The target is a bacterial mRNA interferase.

Target sequence: MAFVVKGSLVWVSLDPARGAEVPKTRPCIIVSRTEANDVSSTVTIVPLSSVTGRAADRLVQPLLSAKDTRLSKDSRALCDQVRSIDKGRIRDTVGVLSPELLGRIDRGLILHLELEGYVTL

Starting binder sequence: ESEELRIFRAAVRKYATNLAEALRKMPLEEAERIYNAWLRWFMREYPEPALQKILREVFREVWEEFKQ

Predicted structure:
Amino acid sequence: MAFVVKGSLVWVSLDPARGAEVPKTRPCIIVSRTEANDVSSTVTIVPLSSVTGRAADRLVQPLLSAKDTRLSKDSRALCDQVRSIDKGRIRDTVGVLSPELLGRIDRGLILHLELEGYVTL
Amino acid sequence: ESEELRIFRAAVRKYATNLAEALRKMPLEEAERIYNAWLRWFMREYPEPALQKILREVFREVWEEFKQ
Repeated sequence: MAFVVKGSLVWVSLDPARGAEVPKTRPCIIVSRTEANDVSSTVTIVPLSSVTGRAADRLVQPLLSAKDTRLSKDSRALCDQVRSIDKGRIRDTVGVLSPELLGRIDRGLILHLELEGYVTL
Repeated sequence: ESEELRIFRAAVRKYATNLAEALRKMPLEEAERIYNAWLRWFMREYPEPALQKILREVFREVWEEFKQ
């Protein structure tokens, strides 16, 4: 069982293989509370996508540099694609984001979910 | 130590242990930087001196075990 905390960067299998195809994995950030991650069969993730061309929605898709993620390319955290997954879909762990970087994703989630009026920043 | 502080100490140890294990695949220098950034974050969230002492002690103990 993978050890994850809120802010963990992990490789996740989001699409099952078809026939002889190798299952594809995507990098994702764990955004669910650490205490829940221990006891639940699921975790909540924000998937990352590599940056190509101009960014479309920087407010809910914050940029994470390749250096910060230790991935090969700069990424956007797609807060508008936040979703729950079974923990068994976690294939590998990469690391943990700093509190500052995770904060960028949290702000993207706050904006995506229109929670600004319920939080003090 | 009071029962309340013992409960807090156990929760901090569990969190710090999970954090250190999640950092295992990062280069040690970077992992240590991130681990300490999280310690500083928690010390801001818990300003009471007795709780800050626990945070520093447990994070240090967990990290020394992790490095072995």

All structures and changes in binding described here are computed, not measured in the lab.

## Y15 in the first helix

The starting design is our baseline, and its Y15 rests against target T34. What happens if we change Y to F at position 15, removing only the hydroxyl?

Prediction: The variant ranks far lower, so Y15 stays. No reliable bound arrangement emerges. The hydroxyl may suit a partly polar environment near T34, but the contacts do not explain so large a loss.

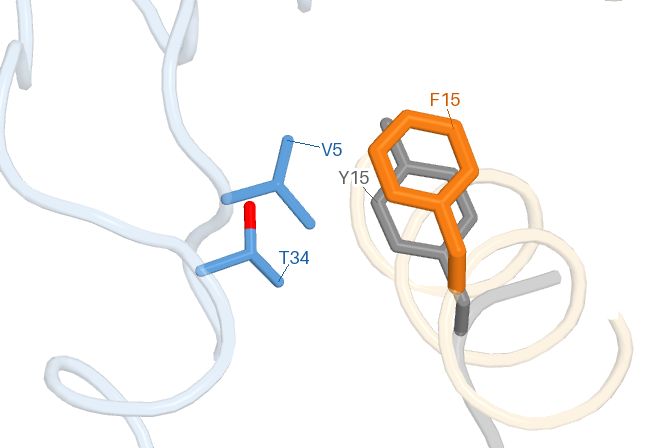
Y to F at position 15, with the old side chain gray, the new one orange, and target V5 and T34 blue. In every panel, a dashed line is a polar contact in that particular model; the text goes by what most predictions agree on, which may be fewer bonds.

## N18 in the first helix

Binder N18 only grazes target F3, V5 and D38. How does changing N to A at position 18 affect the design?

Prediction: Predicted binding is stronger, and this variant becomes the baseline. A18 now sits against target F3. A small nonpolar methyl group probably suits that aromatic ring better than a polar amide does.

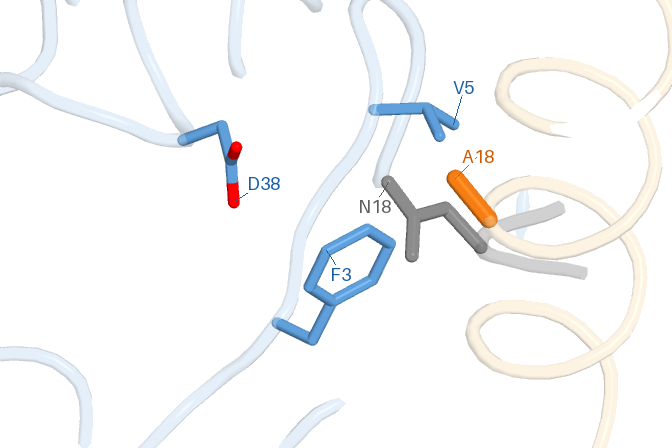
N to A at position 18, with target F3, V5 and D38.

## A charge at position 19

Binder L19 makes a hydrophobic contact with target V96. What follows from changing L to R at position 19?

Prediction: The change is predicted to weaken binding greatly, and L19 is retained. The binder can no longer be placed with confidence. A long, charged side chain is probably a poor match for a nonpolar spot that fits leucine.

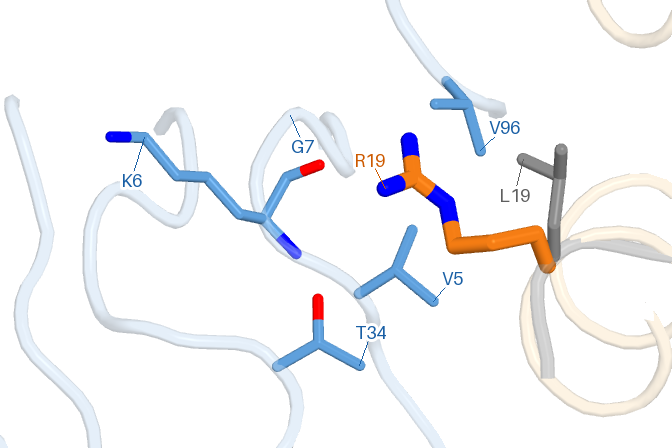
L to R at position 19, overlaid on the earlier pose, with target V5, K6, G7, T34 and V96.

## L23 in the first helix

Binder L23 also leans on target V96. Does shortening it, from L to V at position 23, make a difference?

Prediction: The variant ranks about level with the baseline, which keeps L23. Valine still reaches target V96, suggesting that either branched hydrophobic residue can supply this contact.

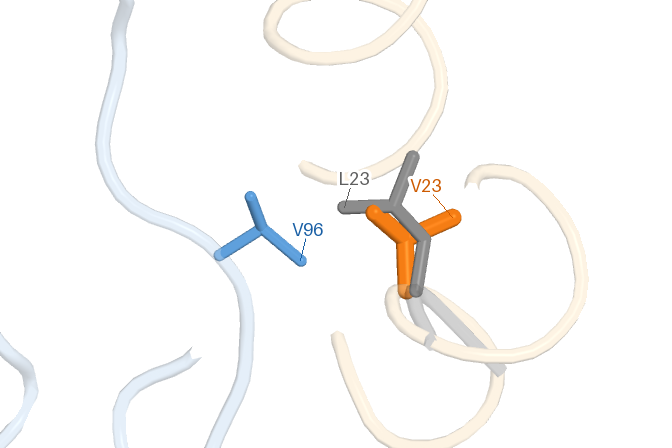
L to V at position 23, with target V96.

## More bulk at position 37

In the second helix, binder A37 lies against target P99. What does a larger hydrophobic group do here, with A to L at position 37?

Prediction: This variant scores far below the baseline and is dropped. It has no dependable pose to inspect, but the helix may approach P99 too closely to leave room for leucine.

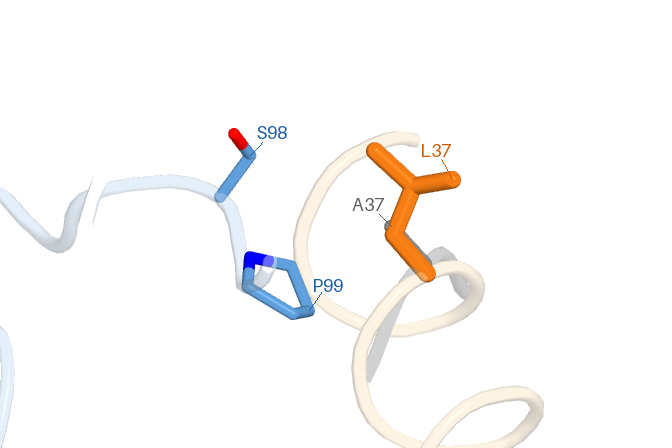
A to L at position 37, with target S98 and P99.

## An amide at position 22

Binder A22 lightly brushes target F3, S8, T93, G95 and V96. What should we expect from A to Q at position 22?

Prediction: Predicted binding is weaker, so the change is not kept. Yet Q22 hydrogen bonds to target S8 and the backbone of F3, and contacts V4, T93 and V96. Fitting a long polar side chain into this space may cost more than those contacts return.

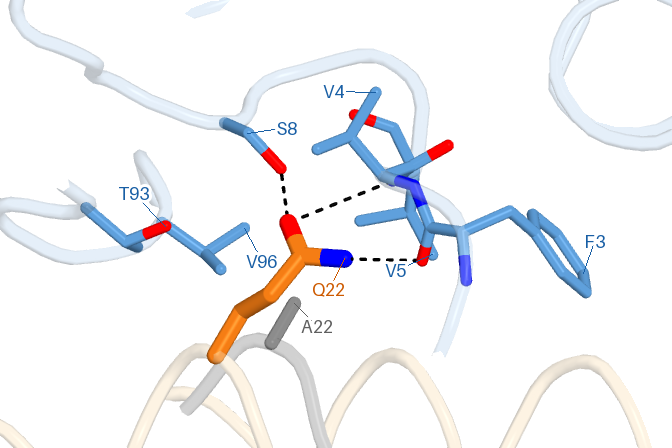
A to Q at position 22, with target F3, V4, V5, S8, T93 and V96.

## A ring at position 19

Return to binder L19 and its contact with target V96. How does a hydrophobic ring fare, with L to F at position 19?

Prediction: It ranks far lower, and leucine stays. As with arginine, the binder's placement is uncertain. Being hydrophobic is apparently not enough, which points to leucine's size and shape as important.

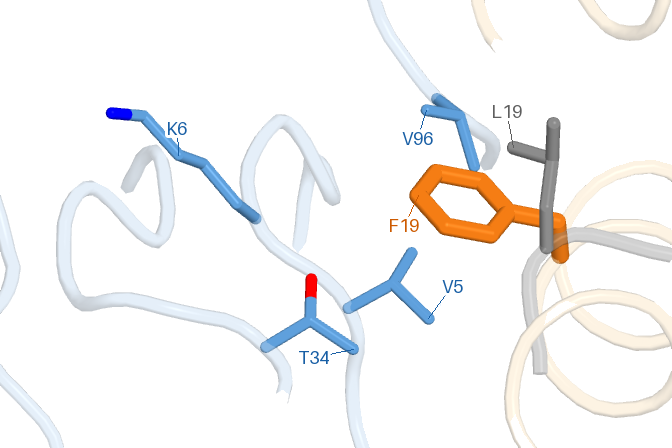
L to F at position 19, with target V5, K6, T34 and V96.

## Glycine at position 22

Binder A22 still makes only glancing contact with target F3, S8, T93, G95 and V96. What if its methyl group goes, with A to G at position 22?

Prediction: The change is predicted to strengthen binding, and G22 joins A18 in the baseline. Glycine just skims target T93, G95 and V96, so no new contact explains the gain. Together with the glutamine result, this suggests that less bulk here lets the helix settle more comfortably on the target.

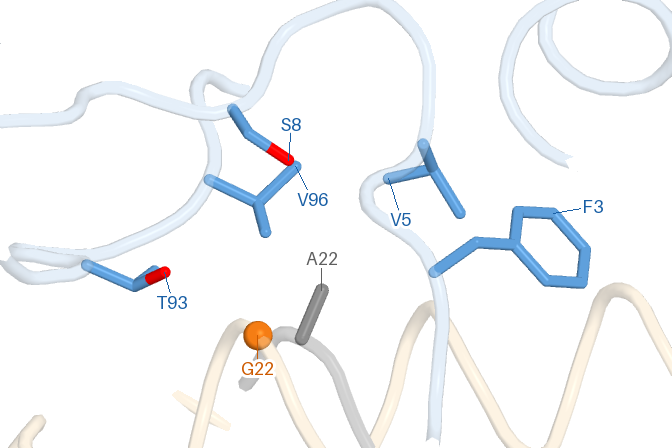
A to G at position 22, with target F3, V5, S8, T93 and V96.

## I34 in the second helix

In this baseline, binder I34 rests on target S98. What comes of changing I to M at position 34?

Prediction: Predicted binding is much weaker, so I34 remains. The variant finds no convincing position on the target. Branched isoleucine may support local packing in a way that flexible methionine cannot, though the contacts do not settle the cause.

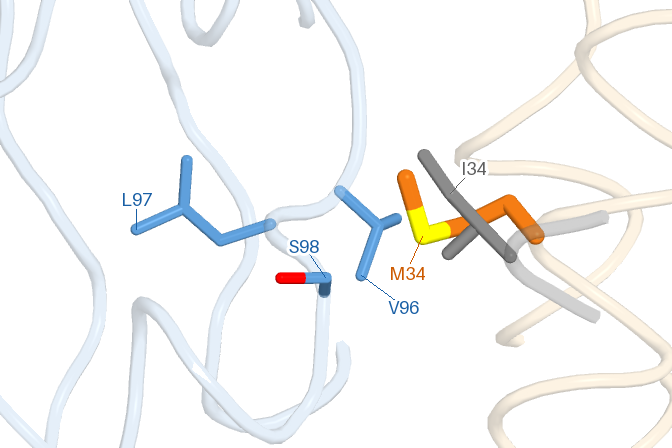
I to M at position 34, with target V96, L97 and S98.

## W41 in the second helix

Binder W41 lays its ring against target P99. How does the design respond to W to Y at position 41?

Prediction: The variant scores above the baseline and replaces it, carrying A18, G22 and Y41 forward. Y41 keeps the contact with target P99. Aromatic rings often pair well with proline, and the smaller, more polar ring may fit better, but the unchanged contact does not show why.

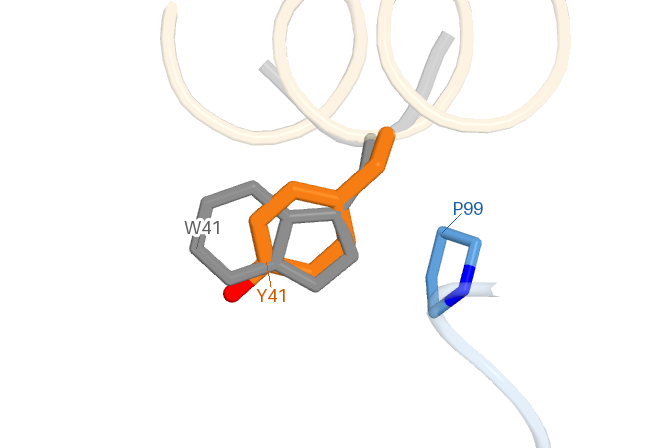
W to Y at position 41, with target P99.

## E29 in the second helix

Binder E29 has no lasting contact with the target. What does a more rigid backbone do, with E to P at position 29?

Prediction: Predicted binding is essentially unchanged, and E29 is kept. Proline likewise makes no stable target contact. It often disrupts helices, but is probably tolerated here because it sits near the start of one.

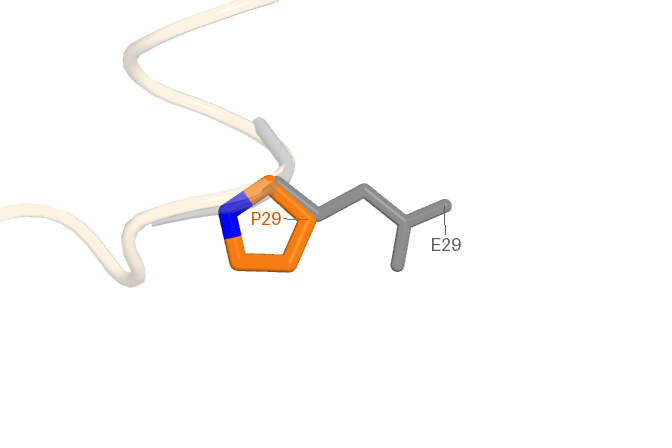
E to P at position 29, with no target residue close enough to show.

## W38 in the second helix

Binder W38 hydrogen bonds to the backbone of target L97 and presses against S98, P99 and L102. Where does W to Y at position 38 leave us?

Prediction: The two designs rank about the same, and W38 stays. Y38 preserves the hydrogen bond and the contacts with target S98 and P99, while trading L102 for V96. Binder I34 also regains a contact with target S98. Either aromatic residue seems able to combine packing with hydrogen bond donation.

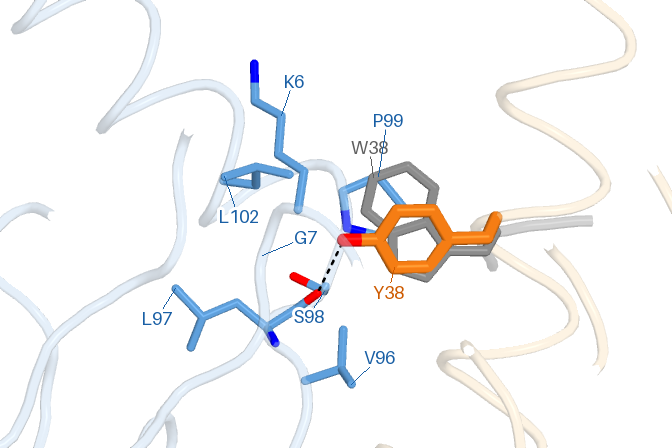
W to Y at position 38, with target residues including V96, L97, S98, P99 and L102.

## M26 in the loop

Between the helices, binder M26 nestles against target R70 and G95. What is the effect of M to G at position 26?

Prediction: The variant ranks far lower and is set aside. G26 has no persistent target contact, and the binder adopts a different pose. Methionine's long side chain probably helps anchor the loop and orient the binder.

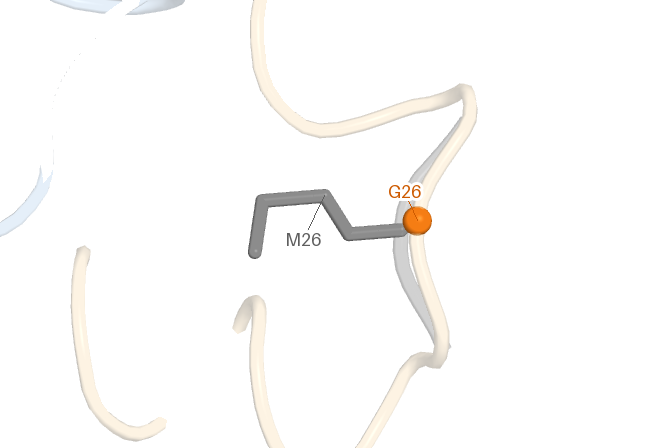
M to G at position 26, with the old binder overlaid on the new pose and no target residue close enough to show.

## E30 in the second helix

Binder E30 is in only marginal contact with target K67 and R70. Does E to Y at position 30 shift the ranking?

Prediction: The ranking hardly moves, so E30 is retained. Y30 hydrogen bonds to the backbone of target D68 and lies against R70, while binder I34 picks up target S98. These additions bring no clear advantage, and the contacts alone do not say why.

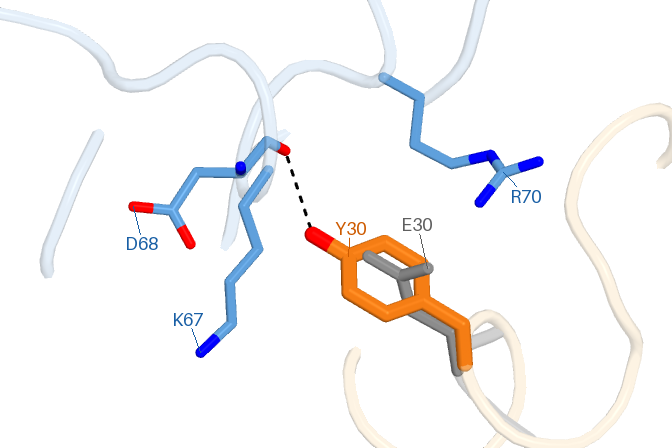
E to Y at position 30, with target K67, D68 and R70.

## Tryptophan at position 19

Binder L19 now touches both target V5 and V96. What happens with L to W at position 19?

Prediction: Binding is predicted to weaken sharply, and L19 stays. W19 contacts target V5 and T34 but loses V96. Binder Y15 also changes partners, leaving target V5 and gaining F3 and E35. Arginine, phenylalanine and tryptophan are all larger than leucine, so limited room could account for all three results.

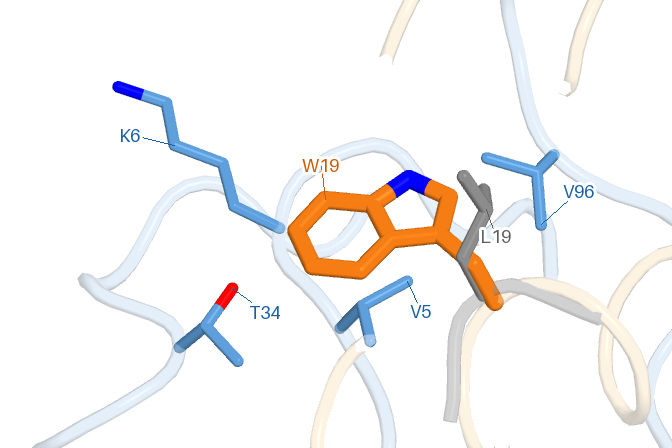
L to W at position 19, with target V5, K6, T34 and V96.

## M43 in the second helix

Binder M43 does not consistently touch the target. How does M to L at position 43 compare?

Prediction: It scores roughly level with the baseline and is not adopted. L43 also lacks a stable target contact, although a backbone hydrogen bond appears between binder K25 and target R70. Exchanging similar hydrophobic residues outside the interface probably disturbs little.

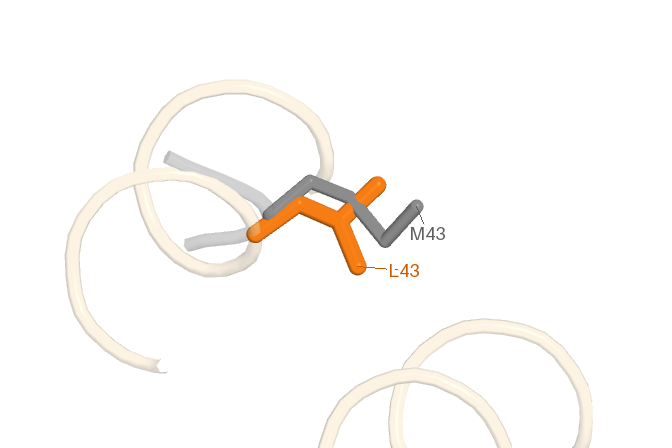
M to L at position 43, with no target residue near enough to draw.

## A negative charge at position 27

In the loop, binder P27 rests against positively charged target R70. What does P to D at position 27 bring?

Prediction: Predicted binding stays about the same, and P27 remains. D27 makes no lasting target contact, so the opposite charges yield no stable salt bridge. Proline's contact with R70 appears to contribute little.

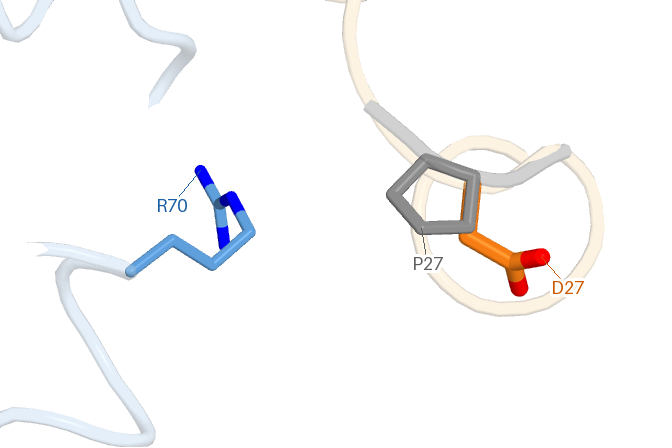
P to D at position 27, with target R70.

## Less bulk at position 37

Binder A37 still meets target P99 with its methyl group. What follows from A to G at position 37?

Prediction: Predicted binding is far weaker, so A37 is kept. The binder takes another pose, in which G37 only grazes target L121. Glycine removes the methyl contact and may loosen the helix. Since leucine also ranks far lower, alanine seems to be the size this spot accommodates.

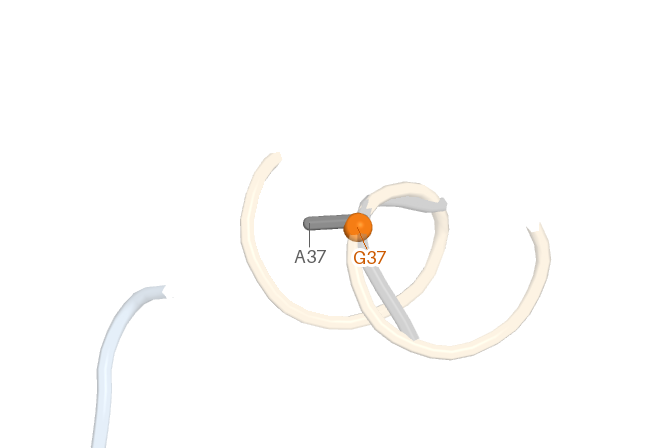
A to G at position 37, with the old binder overlaid on the new pose and no target residue near enough to draw.

## A positive charge at position 27

Consider binder P27 against target R70 again. How does P to K at position 27 fare?

Prediction: The variant ranks alongside the baseline, which keeps P27. K27 has no stable target contact, while a backbone hydrogen bond forms between binder K25 and target R70. With either charge tolerated, this side chain probably matters little to the interface.

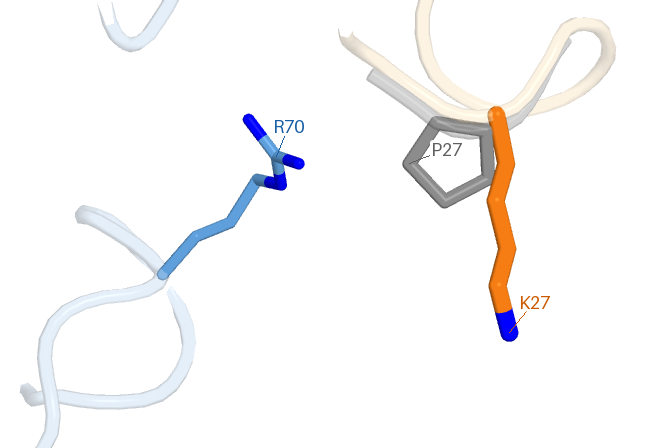
P to K at position 27, with target R70.

## What does this target want from a binder?

The best design overall combines N to A at position 18, A to G at position 22 and W to Y at position 41. It ranks far higher than the starting design, and its interface is predicted with confidence.

Final binder sequence: ESEELRIFRAAVRKYATALAEGLRKMPLEEAERIYNAWLRYFMREYPEPALQKILREVFREVWEEFKQ

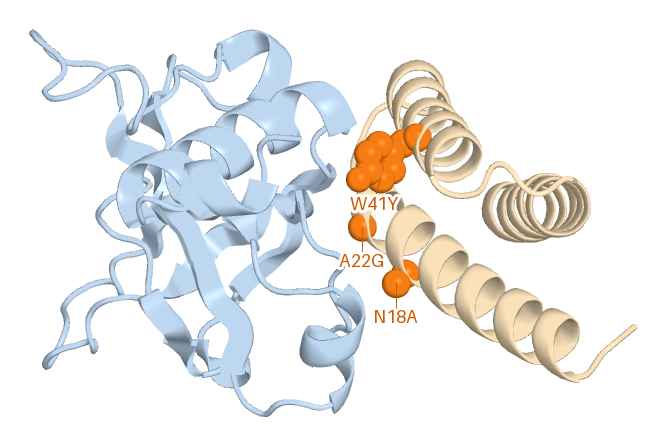
The final complex, with the target pale blue, the binder pale orange and side chains that differ from the start as orange spheres.

Along the binder's first helix, the predictions favor a close, largely nonpolar fit: tyrosine at 15 against target V5 and T34, alanine at 18 against F3, leucine at 19 against V5 and V96, and glycine at 22. In the loop, they favor methionine at 26 against target R70 and G95. Salt bridges join binder K14 to target D38 and binder K25 to target D92, though no variant tests them.

In the second helix, they favor alanine at 37 and tyrosine at 41 against target P99, with an aromatic hydrogen bond donor at 38 for the backbone of target L97. Isoleucine is preferred to methionine at 34, even though its target contact comes and goes. Binder positions 23, 27, 29, 30 and 43 tolerate the changes tried without clear gain.

The predictions argue against adding bulk at 19, 22 or 37, removing the side chain at 26 or 37, and losing the hydroxyl at 15. On this surface, they favor side chains that fit the available space over ones that simply add contacts.